# Reviewing a nanobody against a Gordonia DUF3263 protein

A phenylalanine on one of the target's helices stood out at this site, offering an aromatic surface beside a pair of valines. The target was a DUF3263 domain-containing protein from Gordonia, and the binder was a 117-residue nanobody. All structures and binding effects here were computed, and only experiments could confirm them.

Target sequence: MDASETRPPGEADAPGAHLSDDDRAIIDLSKRHYRTADAHAEAVRTELGLSVVDYFRELNRLVDDPEALAYSPIVVKRLRRNKLR

Starting nanobody: EVQLVESGGGLVQPGGSLRLSCAASGGTISNFIIGWFRQAPGKEREFVAAIDGSSGSTAYADSVKGRFTISADNSKNTAYLQMNSLKPEDTAVYYCAKINFFGVDDWGQGTLVTVSS

A model of the two together, with the target as the first chain:
């Protein structure tokens, strides 16, 4: 039942299991609703510890990562449509 | 609507340098994030570099780090991409873009860079 999910951390039968915790956090933060761009930027700085431009660089790297697509297909497909790349 | 016009592309030998310009109108570059992207023939458009016009913070793709420098001149409302130590792999159409958190607001038309011996 959960046997396929009990592999050591970093292994997966689950989609996106080979993403780092940092990569997952970036994708998860990008999914949230923000009332303003400033609120989004503040979340990036305070929760991820990244500059806004580093966040955009990481998002663009993740757009092409098959593990990121497996982890969050809706977000990655949205990013591809919105031409961060 | 911000309009972005790239220039400075051309043919250059490996190891050479070029400086690309991205002139903006309809908006002030110190208020937004400008990025450079590139698209090689038959490939997806990829991120190259970005600058936050308000803070001056920069970020670079790993493939260009140490060779390319993004900058902005607010008096000319223009962003620049200085490309040094060019390689054949850098051959692409280069686009500048106004970036927001939901994607790219505005794209330039592109300028072709060809690195060939």
């Amino acid at each position: 039942m959960d046997a396929s999910e009990t592999r050591p951390p970093g292994e997966a039968d689950a989609p996106g299991a080979h993403l780092s915790d940092d990569d997952r956090a970036i994708i998860d933060l990008s999914k949230r609703h923000y009332r303003t761009a400033d609120a989004h930027a503040e979340a990036v700085r305070t929760e991820l510890g990244l500059s806004v431009v580093d966040y955009f660089r990481e998002l663009n790297r993740l757009v092409d990562d098959p593990e990121a697509l497996a982890y969050s297909p809706i977000v990655v497909k949205r990013l591809r449509r919105n031409k961060l790349r | 609507e911000v309009q972005l016009v790239e220039s400075g592309g051309g043919l250059v030998q490996p190891g050479g340098s070029l400086r690309l310009s991205c002139a903006a109108s309809g908006g002030t570059i110190s208020n937004f994030i400008i990025g450079w992207f590139r698209q090689a023939p038959g490939k997806e458009r990829e991120f190259v570099a970005a600058i936050d016009g308000s803070s001056g913070s920069t970020a670079y793709a790993d493939s260009v780090k140490g060779r390319f420098t993004i900058s902005a001149d607010n008096s000319k409302n223009t962003a620049y991409l200085q490309m040094n130590s060019l390689k054949p792999e850098d051959t692409a159409v280069y686009y500048c873009a106004k970036i927001n958190f939901f994607g790219v607001d505005d794209w330039g038309q592109g300028t072709l860079v060809t690195v060939s011996s």

Numbering is sequential along each chain, with no antibody scheme applied. In the starting model, binder I33, I99 and F101 surrounded that phenylalanine, target F56, while binder A50 and A59 rested on target V53. CDR3 and the framework also met the target's C-terminal tail. A script made each mutation on the current lead, meaning the best design so far.

## 1. A50E

With A50E in CDR2, predicted affinity fell sharply. The alanine had rested against target V53, and the glutamate variant could not be placed reliably on the target. A long, charged side chain probably did not suit this close hydrophobic contact. The starting design remained the current lead.

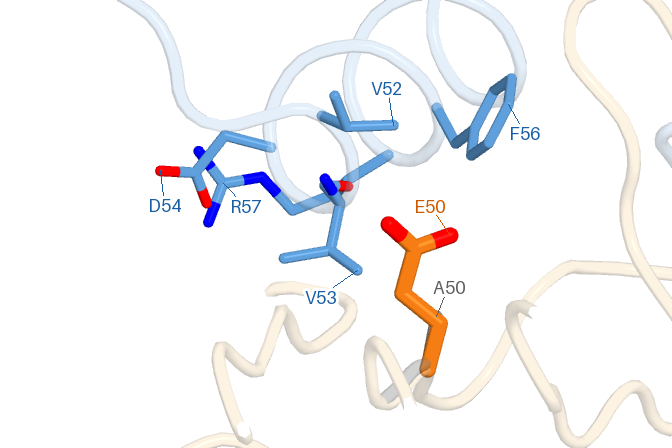
A50E laid onto the earlier pose, with the old side chain gray, the new one orange, and target V52, V53, D54, F56 and R57 blue. Throughout, dashed lines are the polar contacts of just the one model drawn; some don't hold up in repeat predictions, and the text doesn't count them.

## 2. G103W

G103W in CDR3 left the ranking essentially unchanged and was not kept. Glycine had only grazed target N82 and L84, whereas tryptophan lay against N82. Target F56 exchanged binder I33 and F101 for framework F37 and F47, so gains and losses may have balanced.

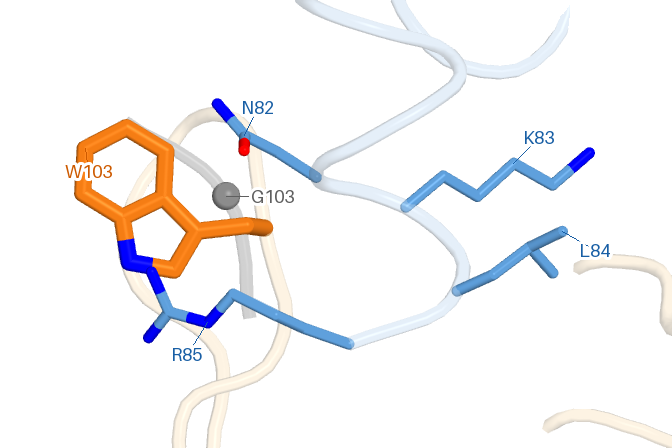
G103W beside target N82, K83, L84 and R85.

## 3. I33L

The CDR1 variant I33L ranked about level with the current lead, and isoleucine stayed. Leucine held on to target V52 but lost F56, which also parted from binder F101 and met binder F37 and F47. A similarly sized aliphatic residue seemed acceptable here.

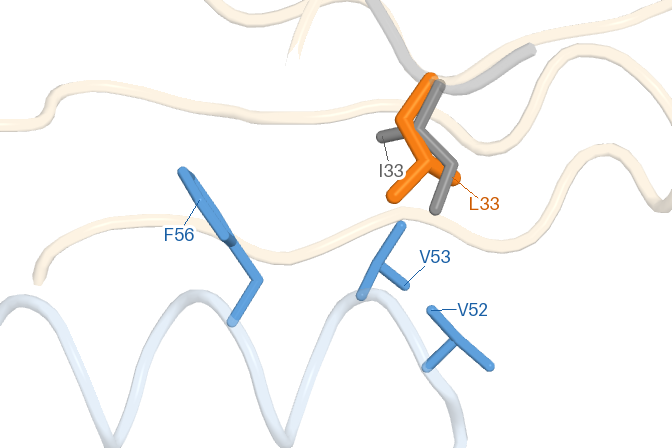
I33L with target V52, V53 and F56.

## 4. D52I

D52I in CDR2 was predicted to bind far more weakly and was dropped. The aspartate had only brushed target V53, yet replacing it left no dependable model of the complex. So faint a contact did not explain the loss.

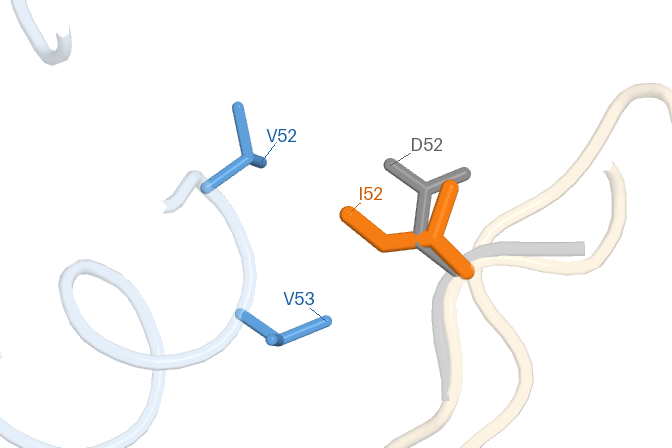
D52I laid onto the earlier pose, near target V52 and V53.

## 5. D52N

D52N ranked far lower too, again without a reliable binding geometry. Asparagine preserves roughly the shape of aspartate while removing its charge. This suggested that the carboxylate itself mattered, perhaps in organizing CDR2, and binder D52 was retained.

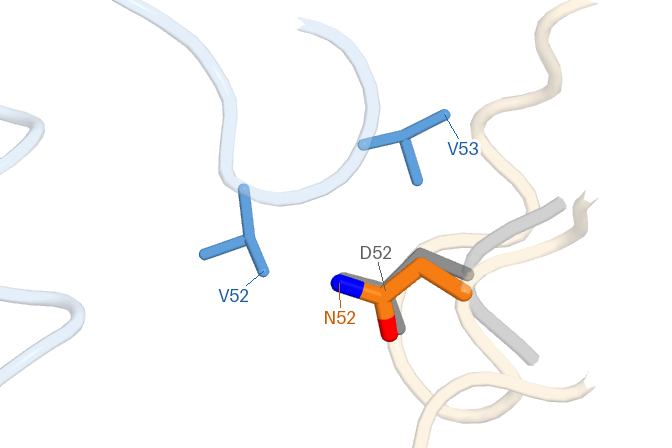
D52N near target V52 and V53.

## 6. A59Y

Predicted affinity fell steeply for A59Y in CDR2, which was discarded. Alanine had sat against target V53, D54 and R57, while the tyrosine variant had no convincing placement. A space suited to a methyl group probably could not take an aromatic ring.

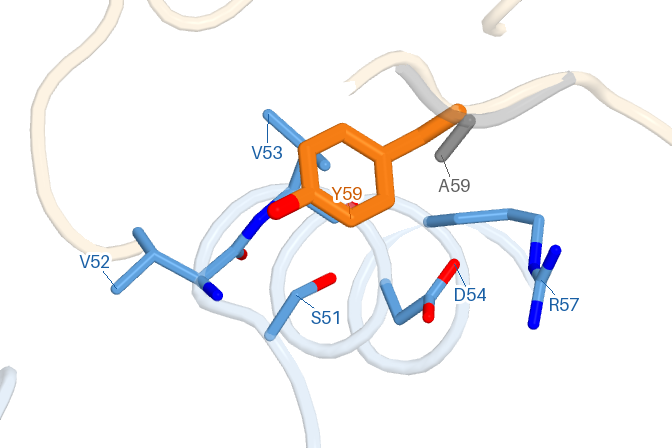
A59Y laid onto the earlier pose, with target S51, V52, V53, D54 and R57.

## 7. V104N

V104N in CDR3 made little difference to predicted affinity and was not adopted. Valine had formed a main-chain hydrogen bond with the backbone of target N82, whereas asparagine merely skimmed target R85. That particular bond appeared dispensable.

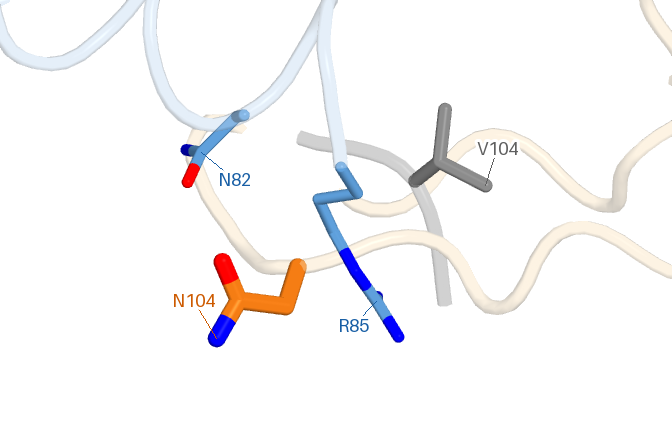
V104N with target N82 and R85, the old binder laid onto the new pose.

## 8. S57D

S57D in CDR2 was predicted to bind more tightly and became the current lead. Serine had made only glancing contact with target V53, while aspartate settled against target S51. The longer polar side chain may have helped by reaching this loop residue, although no hydrogen bond or salt bridge was identified for it.

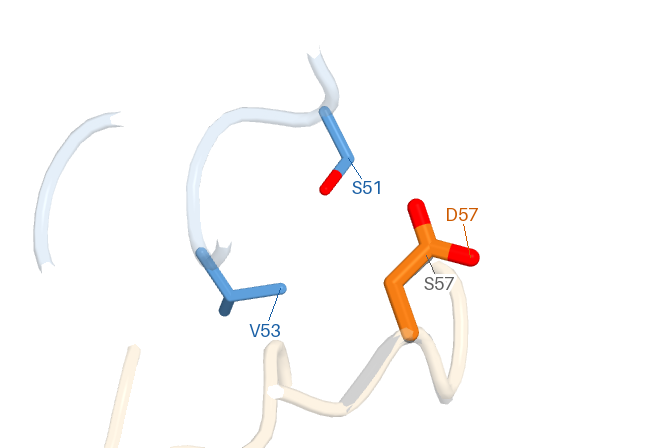
S57D beside target S51 and V53.

## 9. I33W

I33W ranked far lower than the current lead and was set aside. Isoleucine had contacted target V52 and F56, but with tryptophan the binding arrangement became uncertain. Since leucine had been tolerated, the likely problem was the bulk of the indole ring against the helix.

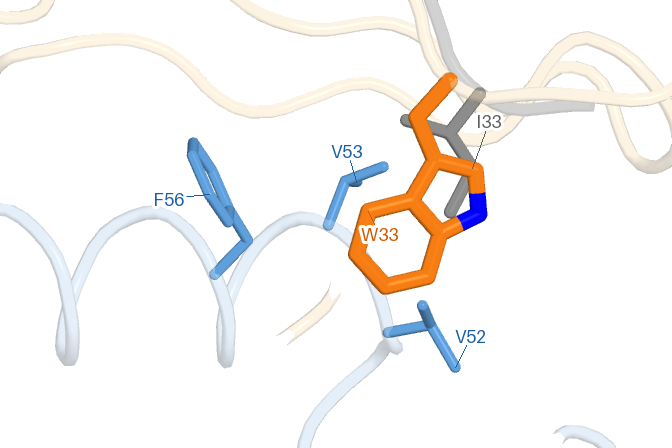
I33W with target V52, V53 and F56.

## 10. D57H

Predicted affinity held steady with D57H, so aspartate stayed. Histidine leaned on target S51 as aspartate had. The earlier gain therefore seemed to owe more to reaching that serine than to negative charge.

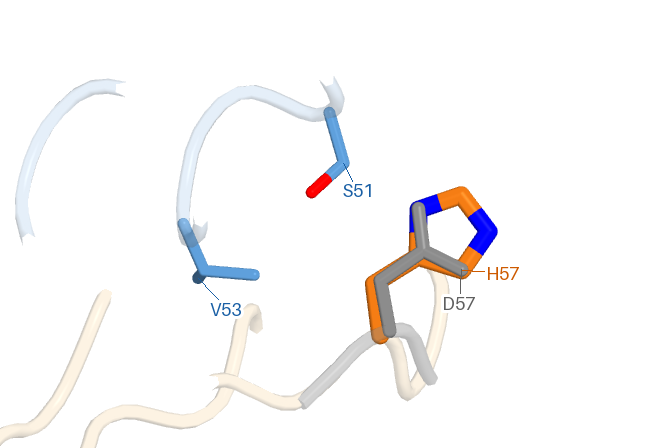
D57H beside target S51 and V53.

## 11. I99S

The CDR3 mutation I99S was predicted to bind more weakly and was not kept. Serine still contacted target F56, which gained binder F37, F47 and A50 as neighbours and lost F101. Binder A50 also left target V53, and binder D57 left target S51. A small polar residue probably covered the aromatic ring less well and let the interface shift.

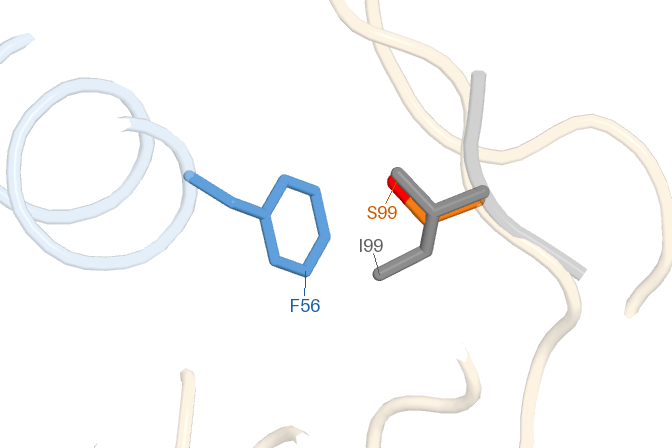
I99S with target F56.

## 12. I99V

I99V ranked alongside the current lead without replacing it. Valine maintained the contact with target F56, and binder F102 picked up target H40. Taken with the serine result, this suggested that hydrophobic character mattered more at position 99 than isoleucine's extra carbon.

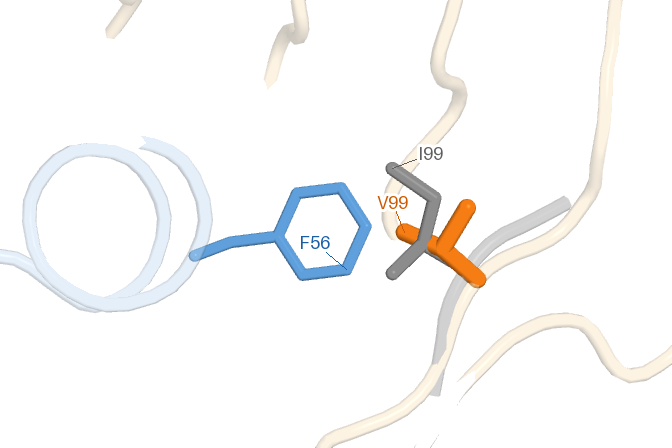
I99V with target F56.

## 13. D52S

Predicted affinity fell with D52S, and aspartate was again retained. Both residues only brushed target V53, but in the variant binder I33 and F101 lost target F56. Every replacement tried at this position had now removed the carboxylate and ranked lower, consistent with an indirect structural role.

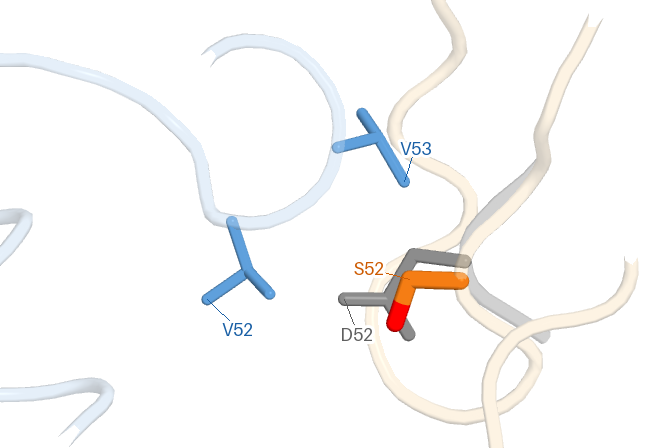
D52S near target V52 and V53.

## 14. A50E

A50E, now tried on the lead carrying S57D, again ranked far lower and was rejected. Alanine's contact with target V53 gave way to a complex that could not be modelled with confidence. The change at binder position 57 had apparently done nothing to accommodate glutamate.

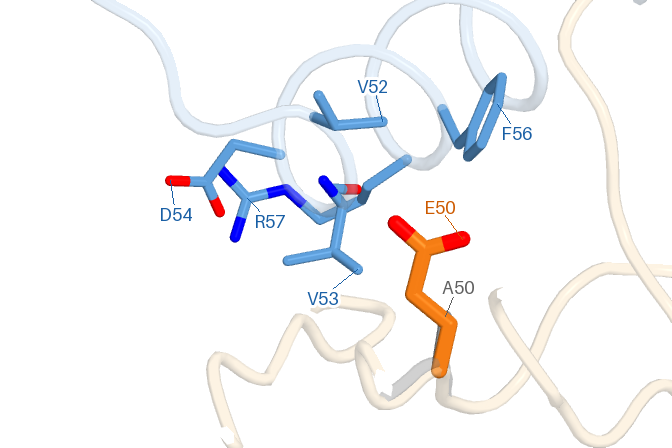
A50E laid onto the earlier pose, with target V52, V53, D54, F56 and R57.

## 15. F102G

With F102G in CDR3, predicted affinity rose, making S57D + F102G the current lead. The backbone hydrogen bond to target N82 was present before and after, so the contacts did not explain the gain. One possibility was that the loop settled more easily without a bulky ring that contributed little packing.

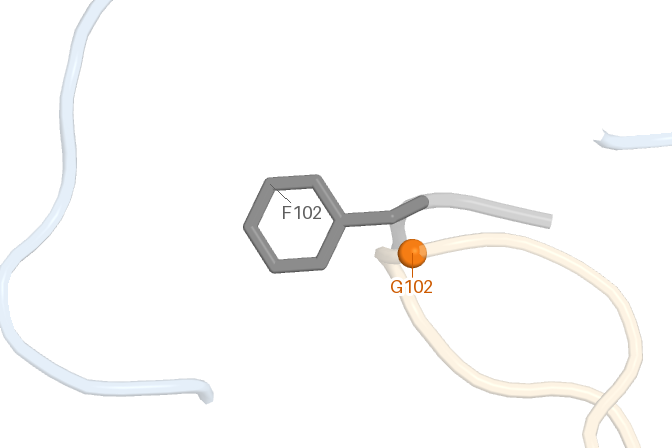
F102G, with no target residue close enough to be drawn.

## 16. I51S

I51S in CDR2 produced no clear change in rank and was not carried forward. Either side chain lay at the fringe of target V53, although the variant lost a contact between binder I33 and that valine. Binder position 51 seemed to contribute little directly.

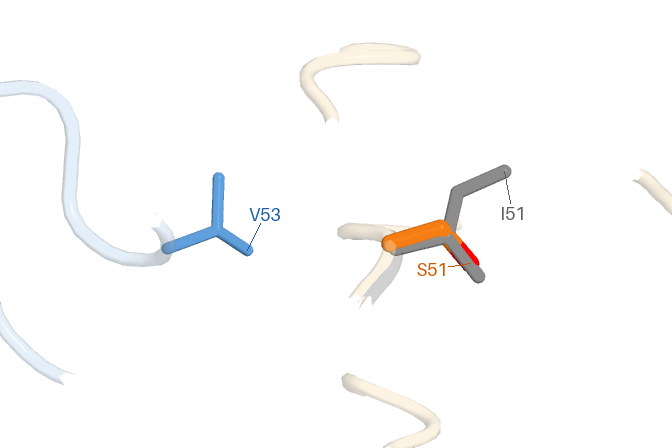
I51S near target V53.

## 17. F101P

F101P in CDR3 ranked higher and joined the current lead. Phenylalanine had spanned target A37, H40, A41, V52, Y55 and F56, and proline kept all of these except A37 and F56. Target F56 also lost binder I33 and met framework F37 and F47 instead. Along the tail, binder G102 lost its hydrogen bond to target N82, while binder V104 formed a backbone-to-backbone bond with target K83.

Proline may have stiffened the loop in a favorable shape while still offering a nonpolar surface. A similar exchange around target F56 had accompanied neutral variants, so it was unlikely to explain the gain alone.

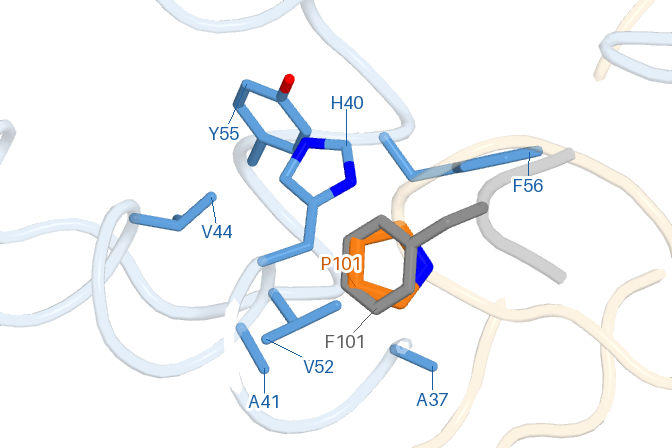
F101P among target A37, H40, A41, V44, V52, Y55 and F56.

## 18. G102K

G102K was predicted to bind about as tightly as the current lead, which kept its glycine. Both residues only grazed target H40, and in the variant binder P101 lost target Y55. At least beside proline, position 102 did not appear to require glycine's small size or flexibility.

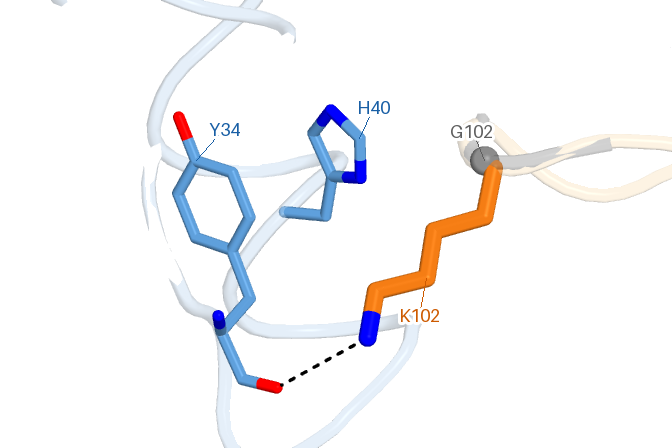
G102K near target Y34 and H40.

## 19. G103R

G103R ranked lower and was not kept. Glycine had lightly touched target F56, K83 and L84, whereas arginine found no consistent partner, although binder V104 gained contact with target F56. Tryptophan had been tolerated here in the starting design, which argued against bulk alone. Positive charge near target K83 and R85 was a plausible cause.

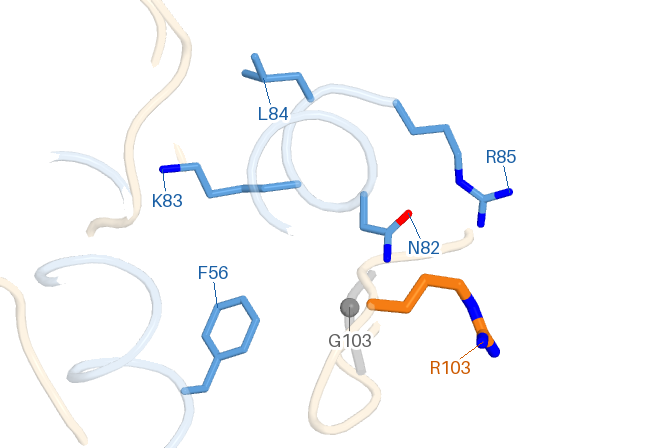
G103R with target F56, N82, K83, L84 and R85.

## The resulting design and what the predictions favored

The best design was S57D + F101P + F102G. It ranked far higher than the start, and its interface was modelled with confidence.

Final sequence: EVQLVESGGGLVQPGGSLRLSCAASGGTISNFIIGWFRQAPGKEREFVAAIDGSSGDTAYADSVKGRFTISADNSKNTAYLQMNSLKPEDTAVYYCAKINPGGVDDWGQGTLVTVSS

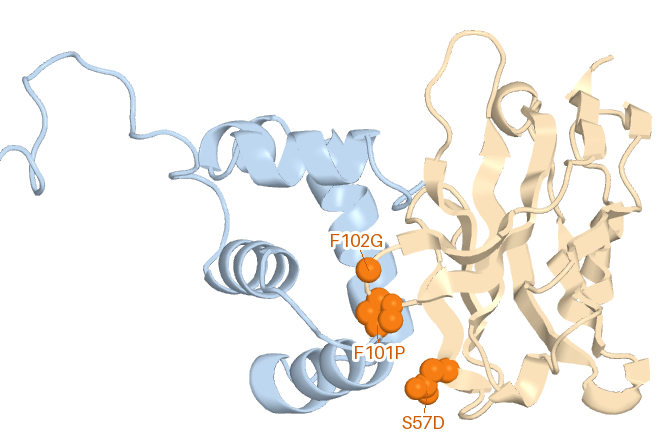
The whole final complex, with the target pale blue, the binder pale orange, and the side chains that differ from the start as orange spheres.

The predictions favored compact hydrophobic side chains against target V52, V53 and F56. On the binder, that meant alanine at 50 and 59, isoleucine or leucine at 33, and isoleucine or valine at 99. Framework F37 and F47 completed the cover of target F56, and binder F37 and W107 met target R85, though none of these was mutated. Binder K65 remained near target R57, a like-charge pairing that also went untested.

Around that core, the models preferred aspartate at binder position 52, and aspartate or histidine at 57 to reach target S51. In CDR3 they favored proline at 101, against target H40, A41, V52 and Y55, and glycine over phenylalanine at 102, where lysine was later tolerated.

The binder changes to avoid, on these predictions, were glutamate at 50, large aromatic rings at 33 or 59, loss of the carboxylate at 52, serine at 99, and arginine at 103 beside the target's basic tail.